User: The target is an archaeal N-alpha-acetyltransferase 40.

Target sequence: MKLHEALPKDFDFILKLTRQNMEKIVTKEWNADWEKDVEHNFVNMWKSQGEKKIIEVDNRSIGYVWFEQHPEKKEIFINSIQIVEQFQRNGLGTGVINWLLKEAMNRNLDFVRCVVQKNNLHAKKFFEKNKFEFIEETESGILVERKDMDINY

Starting nanobody, numbered sequentially rather than by an antibody scheme: EVQLVESGGGLVQPGGSLRLSCAASGRAFSTYNMGWFRQAPGKGRELVASISKDGDVTYYPDSVEGRFTISRDNAKRMVYLQMNSLRAEDTAVYYCAASRTFFSPLYYDYWGQGTQVTVSS

Advisor: All structures and outcomes here are computed predictions, with nothing measured.

User: What does S30N+K53Y+F103Y do in the first round?

Advisor: The binder's Ser30 hydrogen-bonds to target Glu72, Lys53 forms a salt bridge with target Glu68, and Phe103 rests against target Thr18, Met22, Phe42 and Ser80. The variant scores far below the starting design, which remains the current lead. No reliable pose emerges, so the lost salt bridge is only one possible cause.

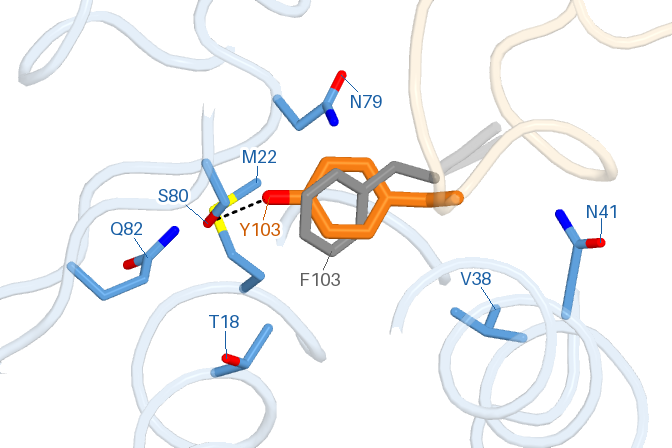
F103Y near target Thr18, Met22 and Ser80, with the old side chain gray, the new one orange and target residues blue. The close-ups each come from a single predicted structure, whose polar contacts are dashed; the text goes by what most predictions agree on, which may be fewer bonds.

User: How about V57Q+L106M+Y110R?

Advisor: Val57 lies against target Asn44 and Met45, Leu106 grazes target Trp30, and Tyr110 hydrogen-bonds to target Glu136. This round scores far below the current lead. The binder's placement is uncertain, so contacts cannot explain the drop.

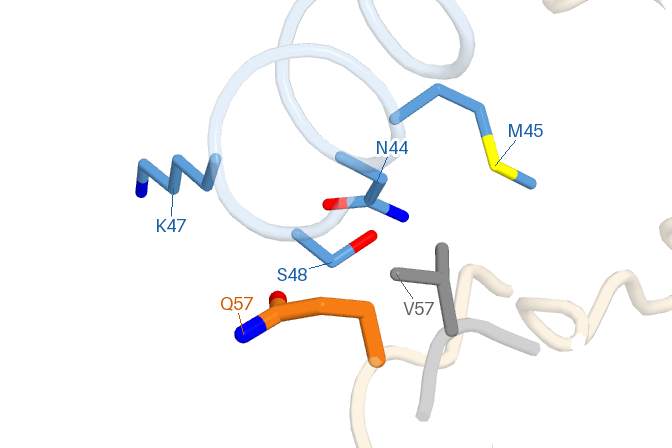
V57Q beside target Asn44, Met45 and Ser48.

User: And V57S+F103P+D109S?

Advisor: Val57 and Phe103 make the contacts just described, while Asp109 hydrogen-bonds to target Thr138 and Ser140. The result scores far below the current lead, without a dependable pose. Proline may distort CDR3, the binder's third binding loop, and the serines may be too short, but these effects cannot be separated.

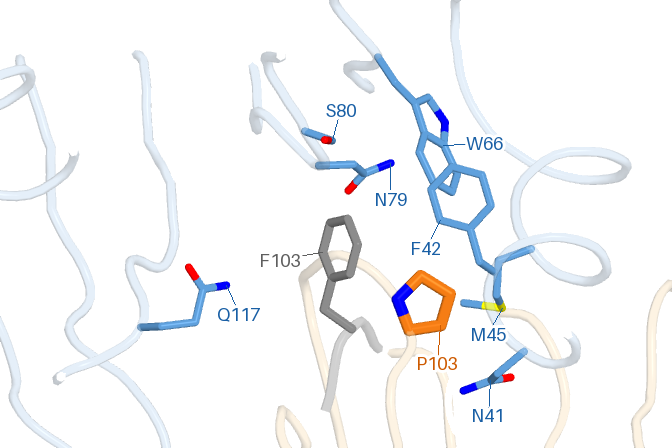
F103P with target Phe42, Trp66 and Ser80.

User: What happens with T31M+F103Y+Y108S?

Advisor: Thr31 touches target His70, Glu72 and Lys73, Phe103 sits by target Met22 and Phe42, and Tyr108 brushes target Glu139. Together the edits score below the current lead. Met31 keeps the same neighbors and Ser108 stays marginal. Tyr103 hydrogen-bonds to target Ser80 and Gln82 but leaves Phe42, so its hydroxyl may draw the ring into a less favorable position.

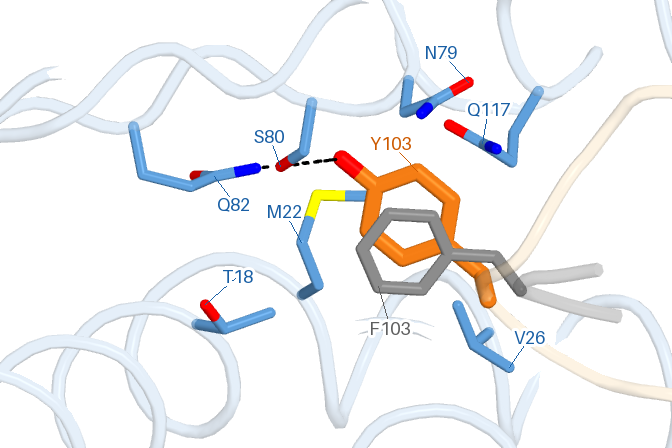
F103Y among target Met22, Val26, Ser80 and Gln82.

User: What about T31L+S104D+D109E?

Advisor: Thr31 lies by target His70, Glu72 and Lys73, Ser104 touches target Trp30, and Asp109 bonds to target Thr138 and Ser140. This variant scores below the current lead. Leu31 retains its partners, Asp104 shifts to target Val26, and Glu109 loses the bonds to target Ser140. The longer acid probably fits that site poorly, and a charge beside valine may add a cost.

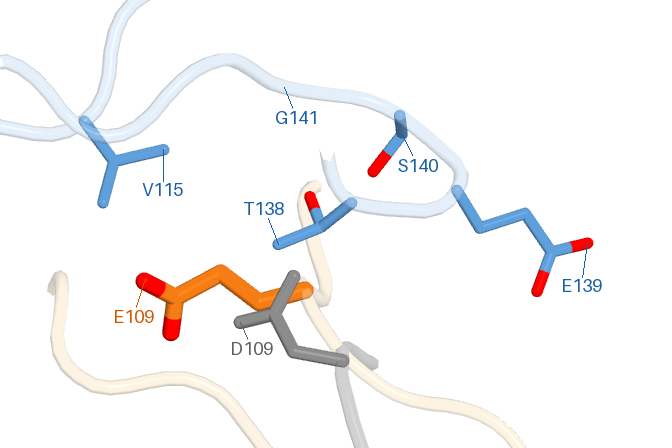
D109E near target Val115, Thr138 and Ser140.

User: How does P105R+Y107A fare?

Advisor: Pro105 only skims target Asp37 and Asn41, while Tyr107 leans on target Trp30, Glu139 and Ser140. The pair scores far above the current lead and replaces it. Arg105 lies along target Asp37 and Asn41, hydrogen-bonding to His40 and the backbones of Lys36 and Asp37. Ala107 still reaches target Trp30 and Ser140, and binder Leu106 now meets target Asp37. Replacing proline frees a backbone NH and adds a long hydrogen-bond donor, while alanine may relieve crowding. Either edit could drive the gain.

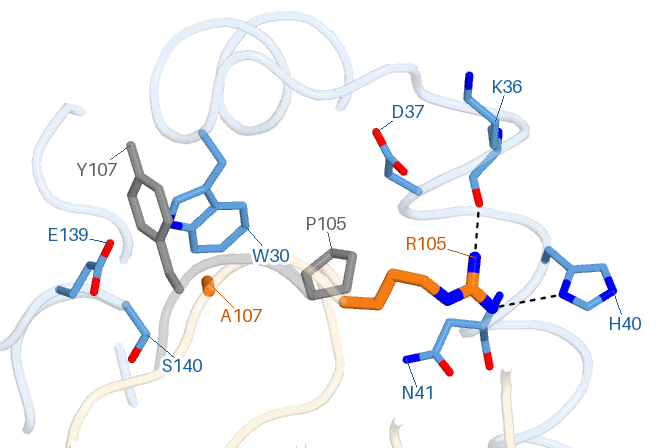
P105R+Y107A with target Trp30, Lys36, Asp37, His40 and Ser140.

User: From there, what does F103H+D109E+Y110F do?

Advisor: Phe103 now nestles among target Thr18, Met22, Val26, Trp30, Val38 and Phe42. Asp109 bonds to target Thr138 and Ser140, and Tyr110 to target Glu136. The combination scores below the current lead. His103 leaves the hydrophobic pocket for target Val115 and Gln117, while Glu109 and Phe110 lose their predecessors' hydrogen bonds. Each loss plausibly contributes.

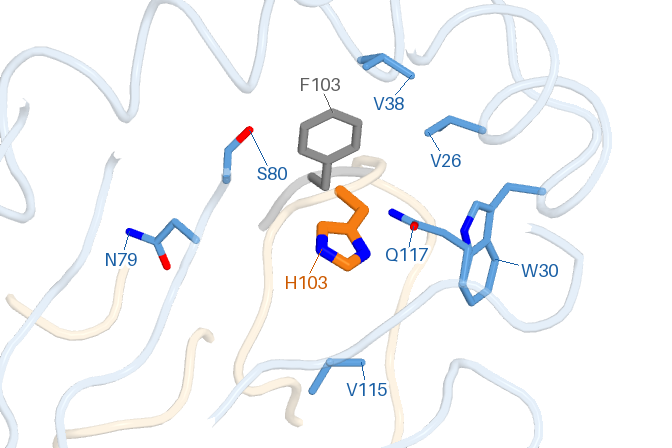
F103H with target Trp30, Val38, Val115 and Gln117.

User: And S99L+D109T?

Advisor: Ser99 has only glancing contact with target Ser140, which binder Asp109 holds by hydrogen bonds. This round scores far below the current lead and yields no trustworthy pose. Leucine might crowd that corner, and threonine may be a poor substitute for the carboxylate.

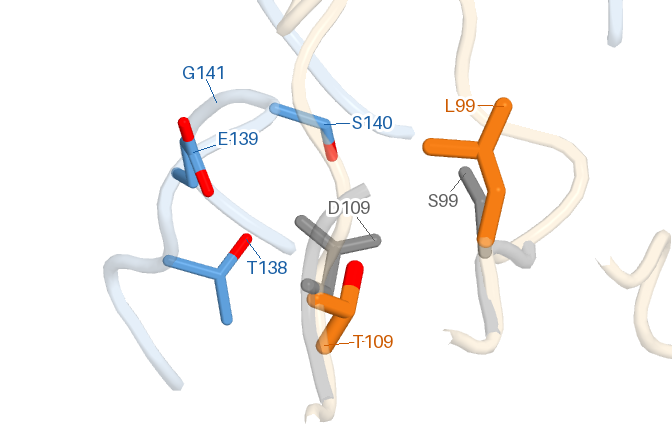
S99L+D109T, overlaid on the earlier design's pose, near target Thr138, Glu139 and Ser140.

User: What comes of D54N+L106Y+Y110R?

Advisor: Asp54 hydrogen-bonds to target Ser48 and touches Gln49, Leu106 rests on target Asp37, and Tyr110 bonds to target Glu136. Scoring above the current lead, this variant takes over. Asn54 bonds to both target Ser48 and Gln49, Tyr106 bonds to target Asp37, and Arg110 forms a salt bridge with target Glu136. Binder Tyr108 gains a backbone bond to target Glu139, though Arg105 loses target His40. Better polar pairing may explain the gain, with no single edit isolated. Y110R also appears in round two, so that drop does not rule out arginine here.

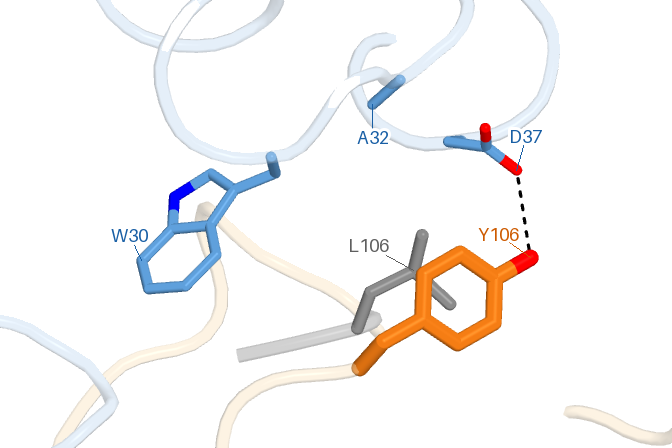
L106Y beside target Trp30, Ala32 and Asp37.

User: How about S99P+R105Q?

Advisor: Ser99 grazes target Ser140, and Arg105 hydrogen-bonds to the backbone of target Lys36 and Asp37. These edits score far below the current lead, leaving the pose unresolved. Proline could strain the base of CDR3, while glutamine lacks arginine's reach and charge.

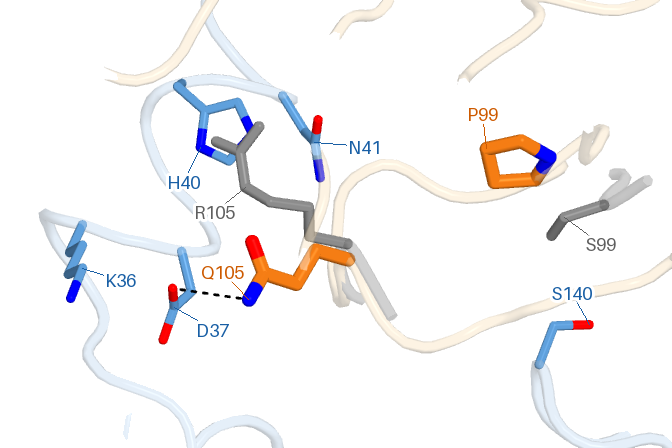
S99P+R105Q with target Lys36, Asp37 and Ser140.

User: What does S104M+Y106L+R110Y give?

Advisor: Ser104 touches target Trp30, Tyr106 bonds to target Asp37, and Arg110 pairs with target Glu136. The design scores above the current lead and is carried forward. Met104 meets target Met45, the restored Leu106 contacts target Trp30, Ala32 and Asp37, and the restored Tyr110 hydrogen-bonds to target Glu136. Target Phe42 now touches binder Phe102 instead of Phe103. Added hydrophobic packing is a likely reason, though methionine's share cannot be separated from the reversions.

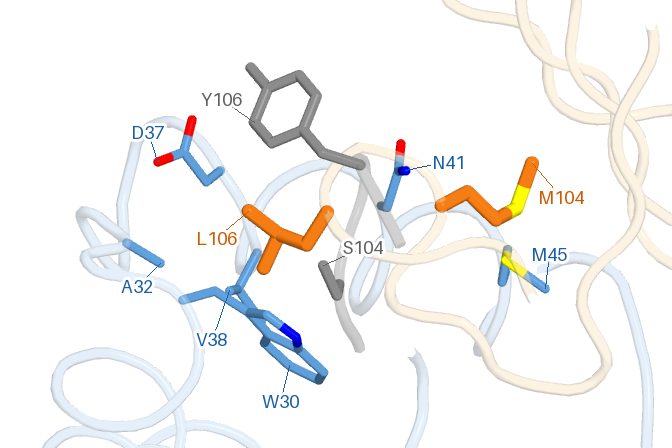
S104M+Y106L among target Trp30, Ala32, Asp37 and Met45.

User: And N54F+Y108K?

Advisor: Asn54 hydrogen-bonds to the side chain and backbone of target Ser48, and Tyr108's backbone bonds to target Glu139. The pair scores below the current lead. Phe54 merely leans on target Gln49, and Lys108 makes no salt bridge despite the nearby acid. The missing hydrogen bonds probably matter.

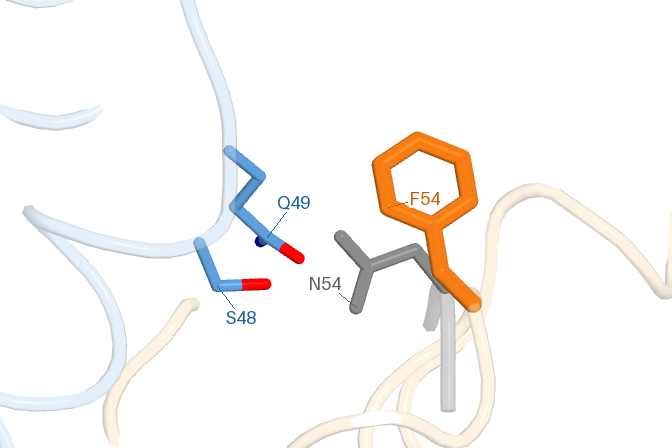
N54F beside target Ser48 and Gln49.

User: What about N54S+V57H?

Advisor: Asn54 holds target Ser48, while Val57 covers target Asn44 and Met45. This one scores below the current lead. Ser54 hardly reaches the target, and His57 bonds to the backbone of target Asn44 but leaves Met45. Binder Asp56 also loses target Ser48, and binder Met104 loses target Met45, suggesting that the whole patch loosens.

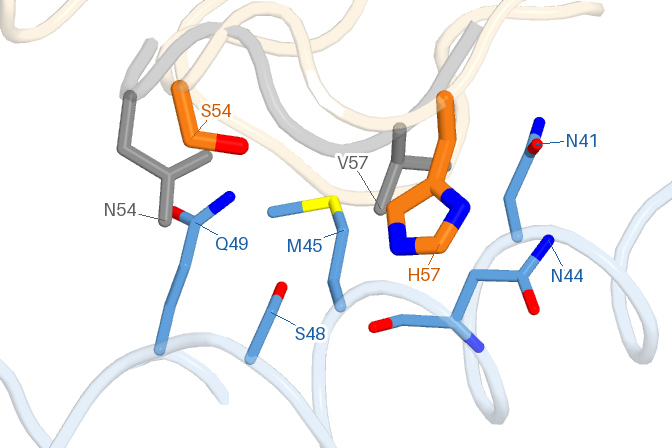
N54S+V57H near target Asn44, Met45 and Ser48.

User: How does N54S+F103L+Y110S do?

Advisor: Asn54 bonds to target Ser48, Phe103 contacts target Val26, Trp30, Val38 and Gln117, and Tyr110 bonds to target Glu136. The variant scores far below the current lead. Ser54 makes only faint contact, Leu103 loses target Val26, and Ser110 has no stable partner. Shortening side chains at separate sites probably compounds the cost.

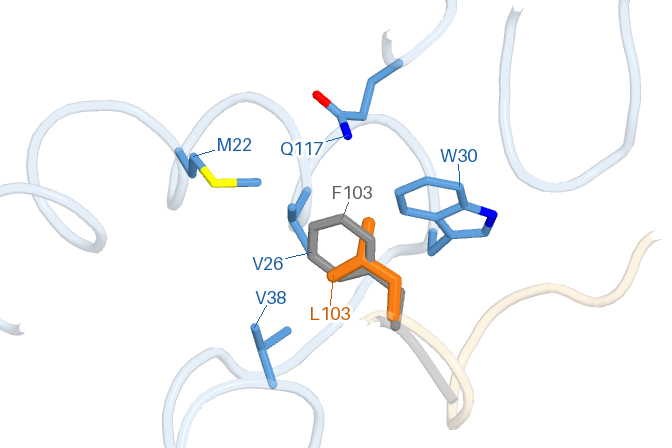
F103L among target Val26, Trp30, Val38 and Gln117.

User: What happens with A28D+K53L?

Advisor: Ala28 touches target Glu72 and Lys73, and Lys53 forms a salt bridge with target Glu68. The result scores about level with the current lead, which stays. Asp28 gains a salt bridge to target Lys73, while Leu53 gives up the old one and rests on target Gln49. Binder Tyr32 also loses target Lys73. Gains and losses may roughly cancel.

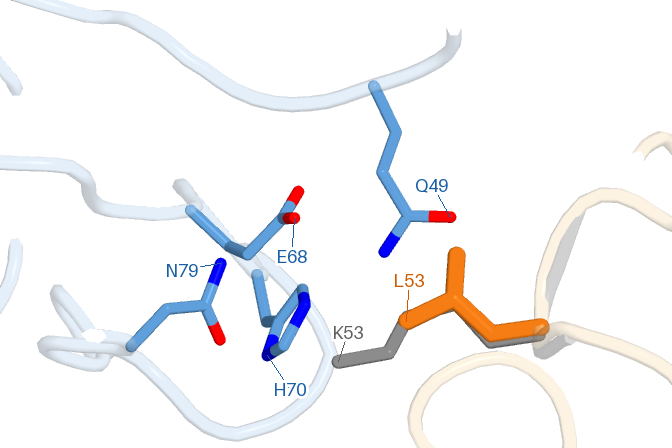
K53L near target Gln49, Glu68 and His70.

User: And F102G+L106F+Y110G?

Advisor: Phe102 sits among target Phe42, Met45, Trp66 and Asn79, Leu106 against target Trp30, Ala32 and Asp37, and Tyr110 against target Glu136. This round scores below the current lead. Gly102 makes a backbone bond to target Asn41 but loses the ring's packing, Phe106 keeps leucine's neighbors, and Gly110 has no lasting contact. Removing the aromatic side chains is the likeliest cause.

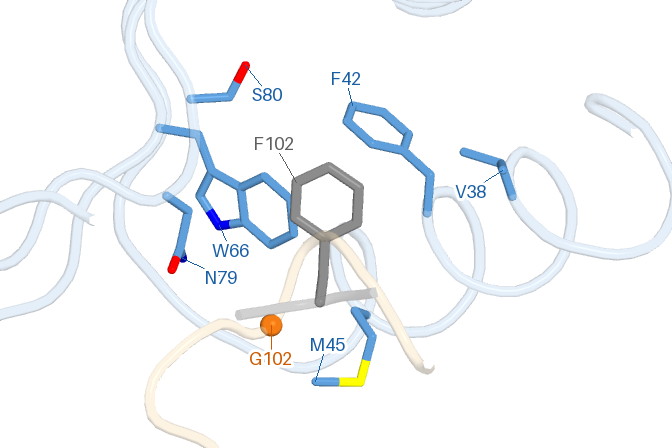
F102G with target Phe42, Met45, Trp66 and Asn79.

User: What does S30D+N54S+Y108I do?

Advisor: Ser30 hydrogen-bonds to target Glu72, Asn54 to target Ser48, and Tyr108, through its backbone, to target Glu139. Together they give a design that scores below the current lead. Ile108 preserves the backbone bond, but Ser54 loses target Ser48 and Asp30 puts a negative charge beside target Glu72. Repulsion and lost bonds may outweigh a new salt bridge from binder Arg77 to that glutamate.

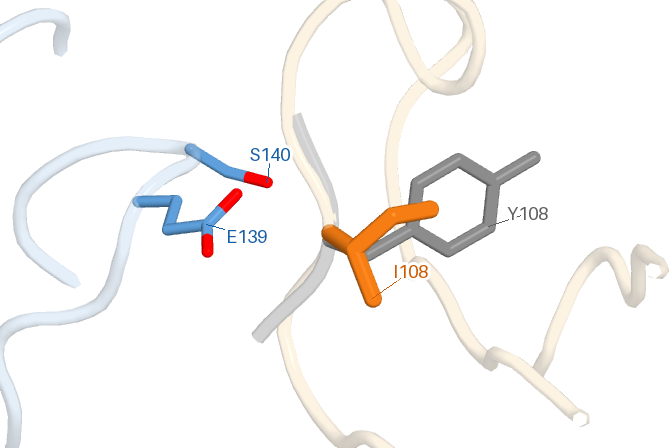
Y108I beside target Glu139 and Ser140.

User: How about S30E+N54D+D109I?

Advisor: Ser30 bonds to target Glu72, Asn54 to target Ser48, and Asp109 to target Thr138 and Ser140. The variant scores far below the current lead and cannot be placed reliably. Isoleucine's side chain cannot hydrogen-bond, and Glu30 may repel target Glu72. Asp54 is a weaker suspect, since earlier leads carry it.

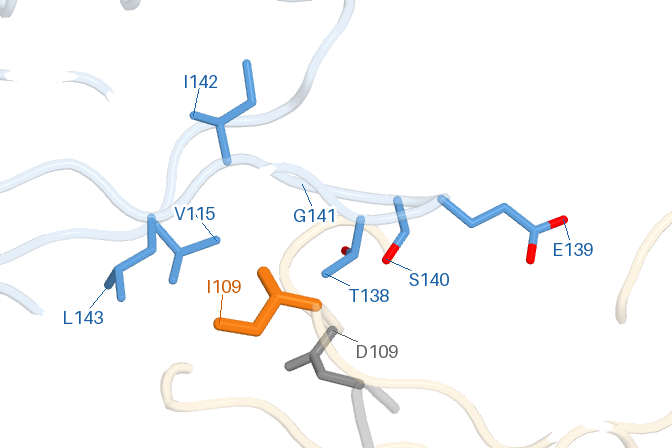
D109I near target Val115, Thr138 and Ser140.

User: Which design is best overall?

Advisor: The design from round eleven, which scores far above the start and has a confidently predicted interface. Its net edits are D54N+S104M+P105R+Y107A.

Its sequence: EVQLVESGGGLVQPGGSLRLSCAASGRAFSTYNMGWFRQAPGKGRELVASISKNGDVTYYPDSVEGRFTISRDNAKRMVYLQMNSLRAEDTAVYYCAASRTFFMRLAYDYWGQGTQVTVSS

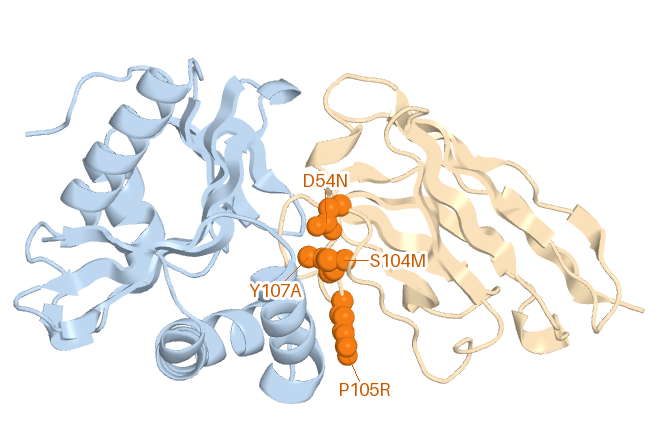
The whole final complex, with the target pale blue, the binder pale orange and side chains that differ from the start as orange spheres.

User: What does this target want from a binder?

Advisor: The predictions favor a hydrophobic center in CDR3: Phe102 against target Phe42, Met45 and Trp66, Phe103 against target Val26, Trp30 and Val38, Met104 on target Met45, and Leu106 with a small Ala107 beside target Trp30.

Around it, they favor polar side chains of suitable reach: Arg105 at the target's Lys36 backbone and Asp37, Asp109 at target Thr138 and Ser140, and Asn54 at target Ser48. Binder position 110 suits a long hydrogen-bond donor, tyrosine or arginine, facing target Glu136.

They disfavor shrinking the aromatics at binder positions 102, 103 and 110, putting an acid at 30, serine at 54, or leucine or proline at 99. Every variant that replaces Phe103 or Asp109 scores below its lead, even with a similar residue. Since the edits always come in groups, each of these preferences remains an inference.